Interviewer: The target is an Hpt domain-containing protein from Micrococcaceae: MPEEALFDPQIIHTLAANLGNKALAYRFLSDYLDLLPRRKSRIIDALGDRDPEVAMDAILSLKITSAMVGAQDAENRCRILQSLVTQGNLGTAALEATALGNSIDALAADAQQILTFHDLLSPGGG

The starting nanobody, numbered sequentially along its chain, is: QVQLQESGGGLVQAGGSLRLSCAASGSLFGVLLMGWYRQAPGKQREFVAISLGGSLYYAGSVKGRFTISRDNAKNTVYLQMNSLEPEDTAVYYCNVETGNGDYWGQGTQVTVSA

Designer: All structures and outcomes here are computed predictions, not measurements.

Interviewer: Suppose the binder carries isoleucine 50 to methionine and aspartate 102 to threonine. Does it become a poorer binder?

Designer: Yes, a far poorer one is predicted. In the starting binder, Ile50 in CDR2 rests against the target's Phe28 and Met68, while Asp102 in CDR3 forms a salt bridge with target Arg42 and a hydrogen bond with Ser61. The mutant cannot be placed reliably, and I can't separate the two substitutions.

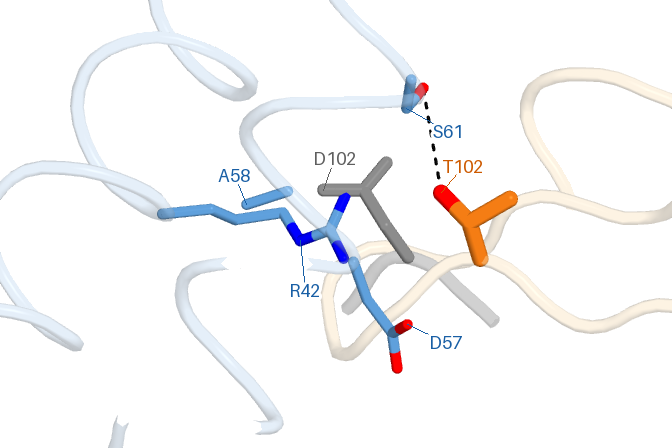
Aspartate 102 to threonine, with the old side chain gray, the new one orange, and target Arg42, Asp57, Ala58 and Ser61 blue. In every panel, a dashed line is a polar contact in that particular model; the text goes by what most predictions agree on, which may be fewer bonds.

Interviewer: Is the mutant with leucine 32 to isoleucine, glutamate 97 to valine and asparagine 100 to glutamine a poorer binder than the running best?

Designer: Yes, far poorer in the prediction, with no dependable bound structure. The binder's Leu32 in CDR1 originally lies against target Arg38. In CDR3, Glu97 pairs with target Arg39, and Asn100 only grazes target Arg42. Valine cannot make that salt bridge, which may contribute. The starting design remains the running best.

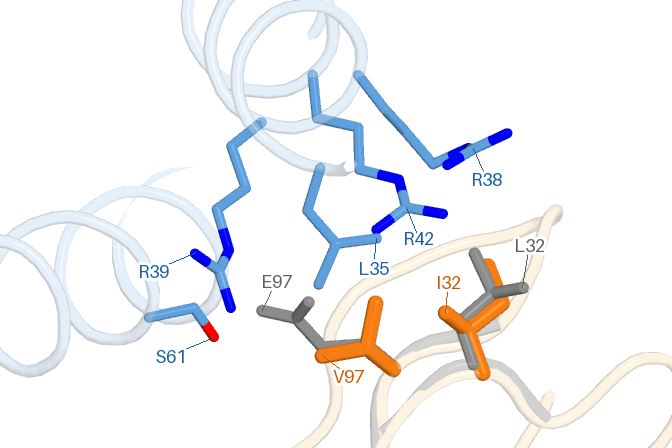
Leucine 32 to isoleucine and glutamate 97 to valine, overlaid on the earlier pose near target Arg38 and Arg39.

Interviewer: Would leucine 56 to glutamate with glycine 99 to aspartate likely compromise the binder's hold?

Designer: Unlikely; the hold is predicted to tighten, and both carry forward. Asp99 in CDR3 keeps the backbone hydrogen bond to target Arg42 and adds a salt bridge to Arg38. In CDR2, Leu56 only brushes target Leu24, and Glu56 has no lasting partner. The new charge pair is a plausible but unisolated cause, and the gain comes despite binder Asp102 losing its hydrogen bond to target Ser61.

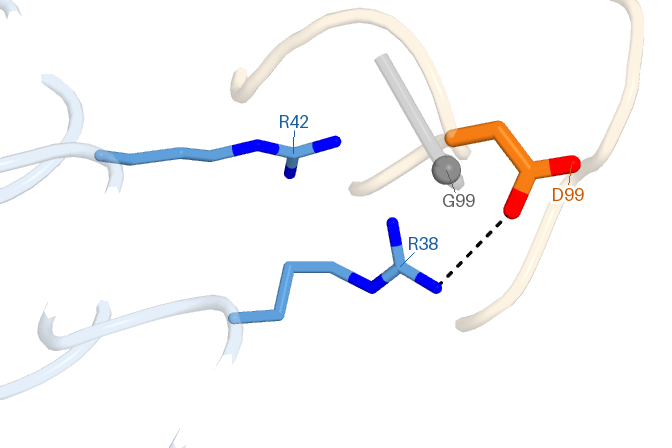
Glycine 99 to aspartate, with target Arg38 and Arg42.

Interviewer: Suppose we add leucine 32 to tyrosine, leucine 52 to isoleucine and alanine 59 to threonine. Does binding suffer?

Designer: No, it is expected to improve, making this the running best. The binder's Tyr32 keeps leucine's packing against target Leu35 and Arg38 and adds hydrogen bonds to Arg38 and Arg42, as suits a ring bearing a hydroxyl. In CDR2, position 52 still meets target Asp31, and position 59 still skims target Asn18. Tyrosine shows the clearest change, but any of the three could contribute.

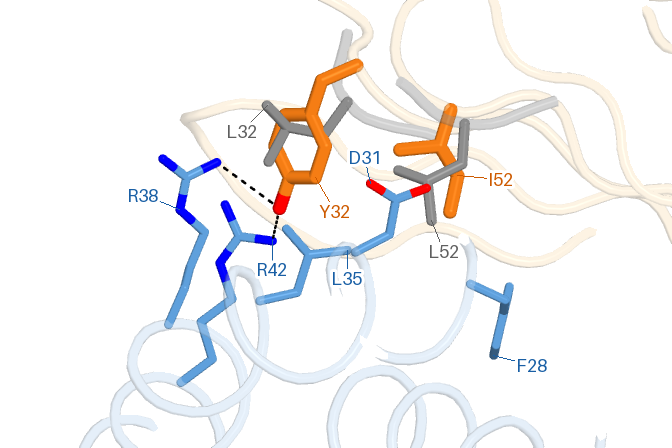
Leucine 32 to tyrosine and leucine 52 to isoleucine, with target Asp31, Leu35, Arg38 and Arg42.

Interviewer: Is the threonine 98 to aspartate mutant a poorer binder than the running best?

Designer: No, it is modelled as a better binder and is kept. This CDR3 position hydrogen-bonds to target Arg42 through its backbone either way, so its own contacts don't explain the gain. Binder Asp102 does recover its bond to target Ser61, and extra negative charge may suit the target's arginines from a distance.

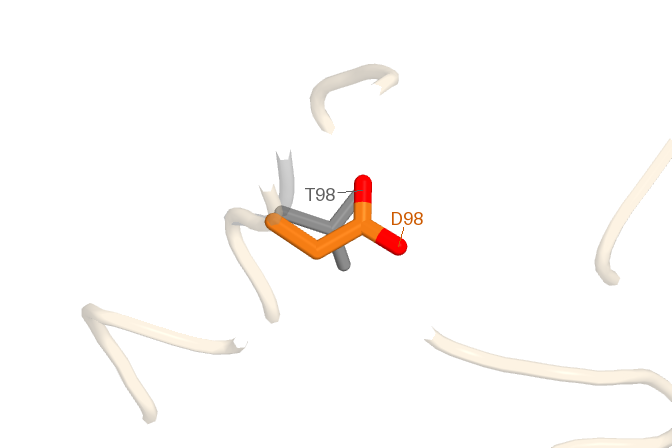
Threonine 98 to aspartate, with no target residue close enough to draw.

Interviewer: Would tyrosine 57 to leucine likely compromise the hold?

Designer: Unlikely; the computed hold tightens, so leucine stays. Tyr57 in CDR2 lies against target Leu19, Leu24, Arg27 and Phe28, hydrogen-bonding to Asp31 and the Phe28 backbone. Leucine retains just the three hydrophobic partners. Meanwhile, binder Phe47 reaches target Leu15, and binder Thr59 and Gly60 gain hydrogen bonds to target Asn18. I infer that a smaller nonpolar side chain lets this region settle closer.

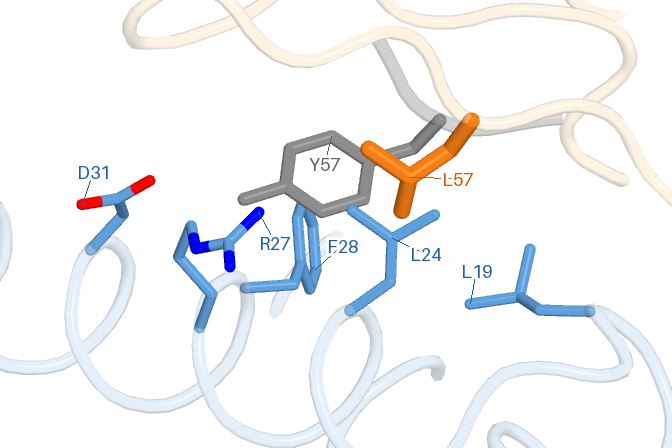
Tyrosine 57 to leucine, with target Leu19, Leu24, Arg27, Phe28 and Asp31.

Interviewer: Suppose glutamate 97 to threonine is present. Does the binder become poorer?

Designer: Yes, much poorer, by prediction. The salt bridge to target Arg39 gives way to a hydrogen bond, plus contact with Leu35. New hydrogen bonds appear elsewhere, but binder Tyr32 loses contacts with target Arg38 and Arg42, and binder Phe47 leaves target Leu15. A short neutral side chain apparently cannot replace glutamate's charge and reach.

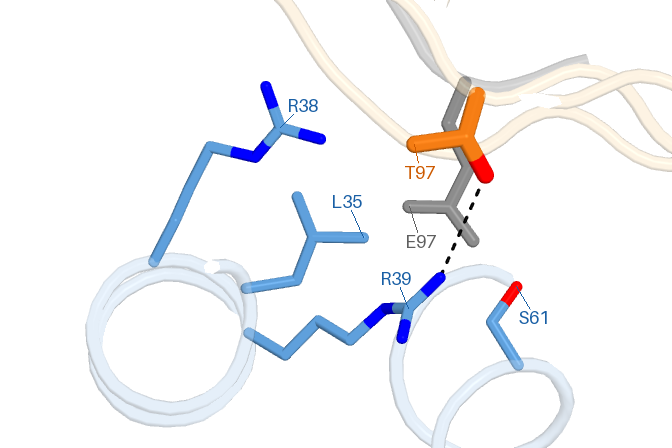
Glutamate 97 to threonine, with target Leu35, Arg38, Arg39 and Ser61.

Interviewer: Is the mutant with isoleucine 50 to leucine, aspartate 98 to tryptophan and aspartate 99 to proline poorer than the running best?

Designer: Yes, it is predicted to bind far more poorly, and it shifts on the target. The binder's Leu50 keeps target Met68 but loses Phe28. Its Trp98 and Pro99 give up both backbone bonds to target Arg42 and the salt bridge to Arg38. A new bridge from framework Arg45 to target Asp57 seems not to compensate. No single substitution can be blamed.

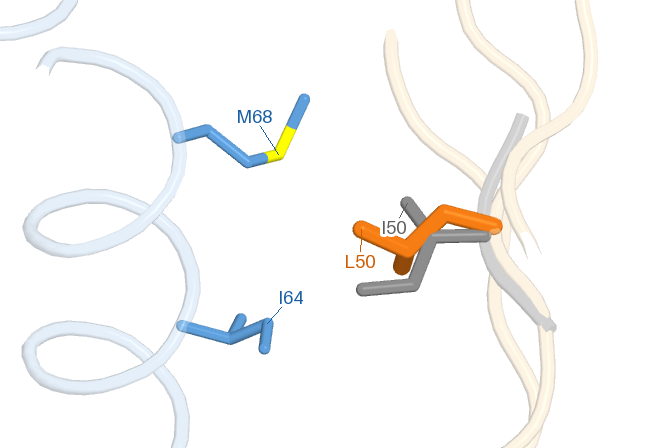
Isoleucine 50 to leucine near target Ile64 and Met68, with the old binder overlaid on the new pose.

Interviewer: Would leucine 33 to glutamine with leucine 57 to phenylalanine likely compromise the hold?

Designer: Yes, the modelled hold weakens. Gln33 in CDR1 turns a faint contact with target Arg39 into a hydrogen bond, and binder Phe57 adds target Arg27 to leucine's partners. However, binder Ile52 loses target Phe28. A ring at 57 may crowd the patch, consistent with leucine outdoing tyrosine, although glutamine could also be responsible.

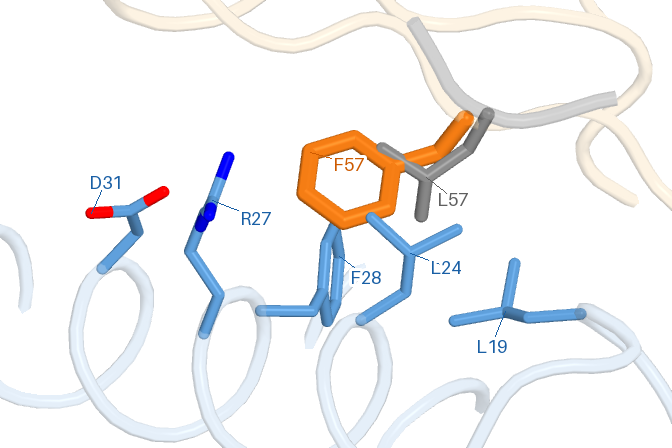
Leucine 57 to phenylalanine, with target Leu19, Leu24, Arg27 and Phe28.

Interviewer: Suppose the binder has isoleucine 50 to arginine and aspartate 102 to glutamate. Is it poorer?

Designer: Yes, the predicted loss is large, and no trustworthy placement emerges. Arginine would bring charge to the target's nonpolar Phe28 and Met68, while glutamate lengthens a side chain fitted among target Arg42, Asp57, Ala58 and Ser61. Either could be disruptive.

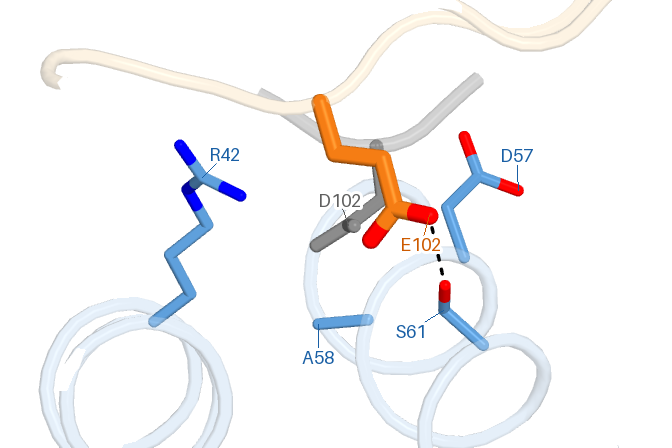
Aspartate 102 to glutamate, with target Arg42, Asp57, Ala58 and Ser61.

Interviewer: Is the tyrosine 32 to alanine mutant a poorer binder than the running best?

Designer: Yes, it is computed to be far poorer, and its position on the target is uncertain. Alanine removes the ring that covers target Leu35 and Arg38, along with the hydroxyl available to Arg42. Because this substitution comes alone, it supports Tyr32 as an anchor of the binder.

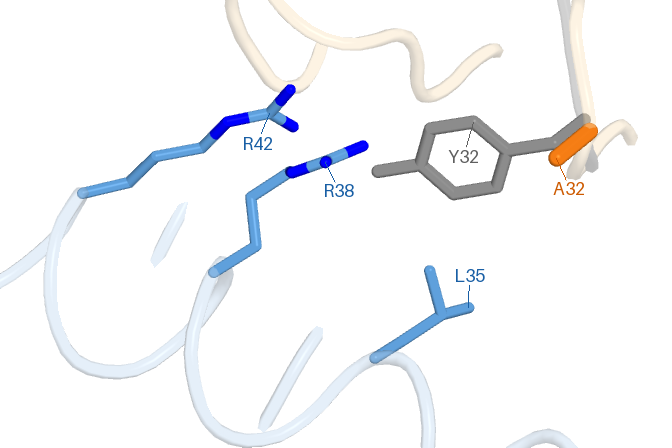
Tyrosine 32 to alanine, with target Leu35, Arg38 and Arg42.

Interviewer: Would leucine 57 to glutamine likely compromise the hold?

Designer: Yes, severely, according to the prediction. Leucine nestles against target Leu19, Leu24 and Phe28, whereas glutamine only grazes Leu24, Phe28 and Asp31. Binder Ile52 also loses target Phe28, and the bonds that binder Thr59 and Gly60 had gained to target Asn18 disappear. The two side chains are similar in size, so polarity is the likely problem.

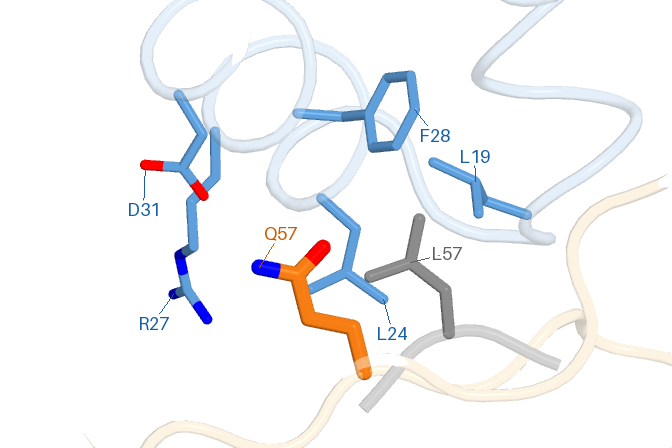
Leucine 57 to glutamine, with target Leu19, Leu24, Phe28 and Asp31.

Interviewer: Suppose isoleucine 52 to leucine and threonine 59 to serine are present. Does binding worsen?

Designer: Yes, predicted binding falls sharply. The binder's Leu52 keeps target Phe28 but loses Asp31, and its Ser59 drops the hydrogen bond to target Asn18. Binder Tyr32 and Phe47 shed contacts too. Both substitutions are conservative, and earlier designs accommodate Leu52, so the size of the loss is only partly explained.

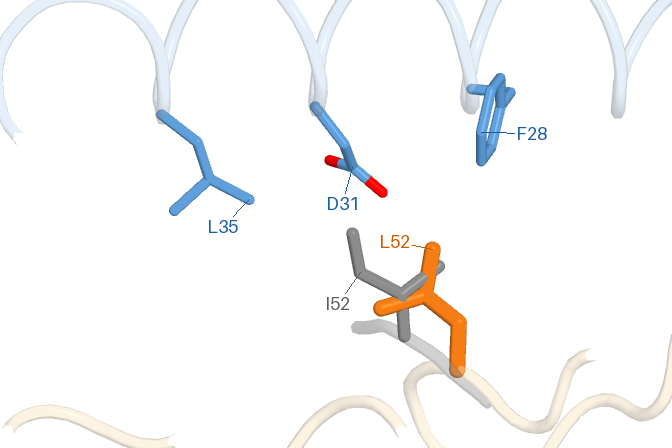
Isoleucine 52 to leucine, with target Phe28, Asp31 and Leu35.

Interviewer: Is the aspartate 102 to asparagine mutant poorer than the running best?

Designer: No, it is predicted to be an equivalent binder, and the running best keeps aspartate. Asparagine trades the salt bridge with target Arg42 for a hydrogen bond and still fits against Ala58 and Ser61. That suggests size and hydrogen bonding matter more here than charge.

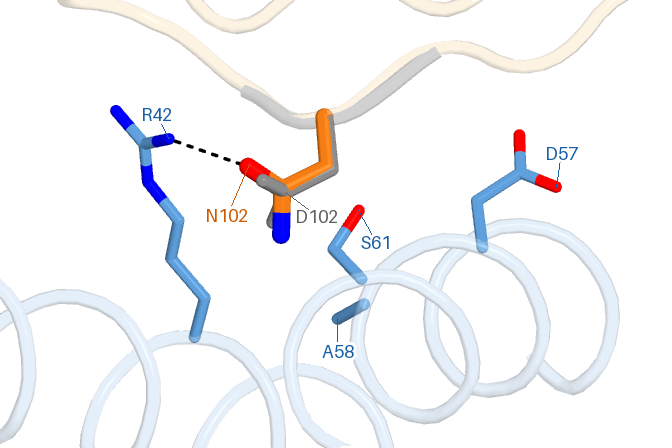
Aspartate 102 to asparagine, with target Arg42, Asp57, Ala58 and Ser61.

Interviewer: Would aspartate 102 to tyrosine with tyrosine 103 to leucine likely compromise the hold?

Designer: Yes, a much weaker hold is expected, without a credible bound arrangement. Tyr103 in CDR3 scarcely reaches target Asp57, whereas binder Asp102 bonds to target Arg42 and Ser61. A bulky ring may not fit there, though replacing Tyr103 could also disturb the binder's loop.

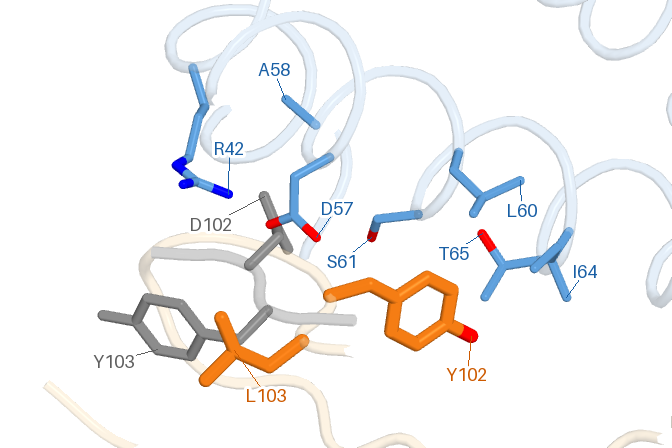
Aspartate 102 to tyrosine and tyrosine 103 to leucine, with target Arg42, Asp57, Ala58 and Ser61.

Interviewer: Suppose we introduce isoleucine 52 to phenylalanine, serine 55 to arginine and glycine 101 to serine. Is the binder poorer?

Designer: Yes, far poorer as modelled, with its placement unresolved. Beforehand, binder Ile52 meets target Phe28 and Asp31, Ser55 in CDR2 hydrogen-bonds to target Arg27, and the Gly101 backbone in CDR3 bonds to target Arg42. Added bulk, repulsion between arginines and reduced backbone freedom are all possible causes.

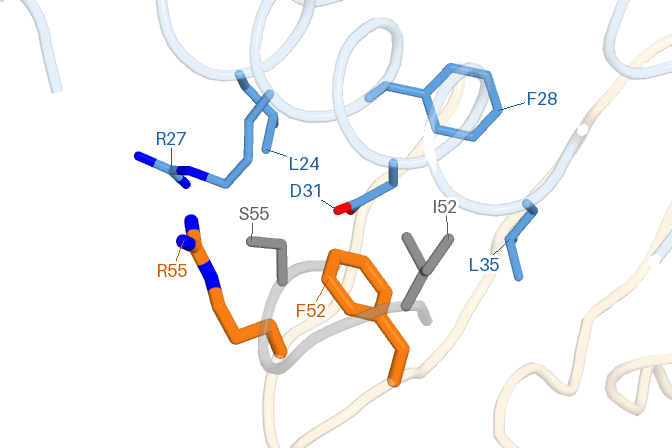
Isoleucine 52 to phenylalanine and serine 55 to arginine, overlaid on the earlier pose near target Arg27, Phe28 and Asp31.

Interviewer: Is the mutant with glutamate 97 to aspartate, asparagine 100 to histidine and aspartate 102 to histidine poorer than the running best?

Designer: Yes, it is predicted to be a far poorer binder, with no reliable contacts to inspect. A shorter acid at 97 may not reach target Arg39, and histidine at 102 puts a ring where aspartate pairs with target Arg42. Binder Asn100 hardly touches the target, but the three effects remain entangled.

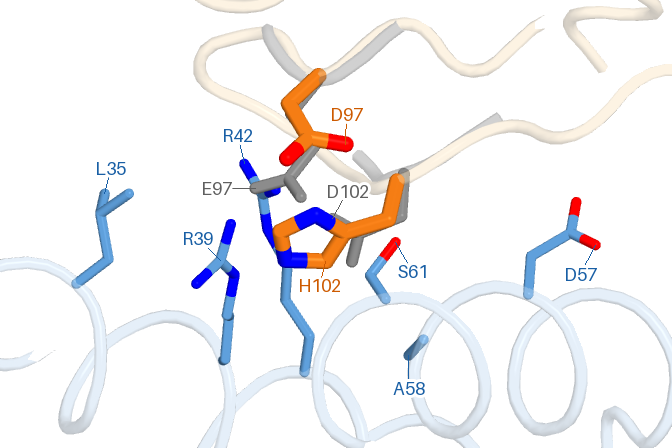
Aspartate 102 to histidine and glutamate 97 to aspartate, overlaid on the earlier pose near target Arg39, Arg42 and Ser61.

Interviewer: Which design is best overall?

Designer: The one carrying Tyr32, Ile52, Glu56, Leu57, Thr59, Asp98 and Asp99. It is predicted to bind far better than the start, with a confidently modelled interface. Its sequence is: QVQLQESGGGLVQAGGSLRLSCAASGSLFGVYLMGWYRQAPGKQREFVAISIGGSELYTGSVKGRFTISRDNAKNTVYLQMNSLEPEDTAVYYCNVEDDNGDYWGQGTQVTVSA

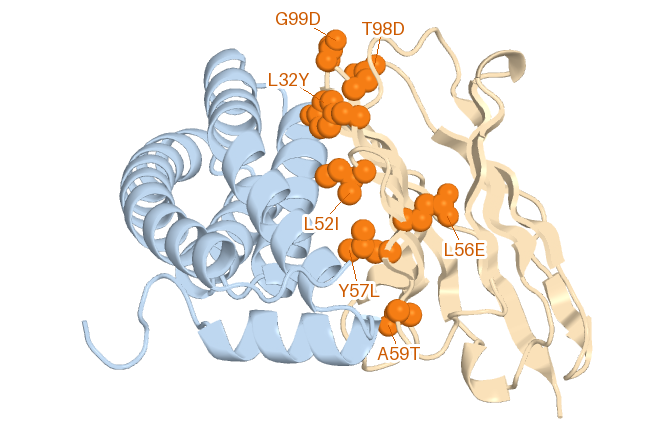
The whole final complex, with the target pale blue, the binder pale orange and side chains that differ from the start as orange spheres.

Interviewer: What does this target want from a binder?

Designer: The predictions favor an acidic CDR3 facing the target's Arg38, Arg39 and Arg42. On the binder, that means Glu97 and Asp99 for salt bridges, aspartate at 98, and a compact polar residue at 102, either aspartate or asparagine. Tyr32 joins them from CDR1, supplying both packing and hydrogen bonding.

They also favor nonpolar cover for the target's Leu15, Leu19, Leu24, Phe28 and Met68, provided by binder Phe47, Ile50, Ile52 and Leu57. Around that patch, binder Ser55 and Thr59 hydrogen-bond to target Arg27 and Asn18 respectively, while framework Tyr37 and Trp104 rest on target Ile64.

The clearest predicted things to avoid on the binder are alanine at 32, threonine at 97, and glutamine or tyrosine at 57. Replacing Ile50 or enlarging 52 or 102 also looks unfavorable, though that evidence comes only from combined substitutions.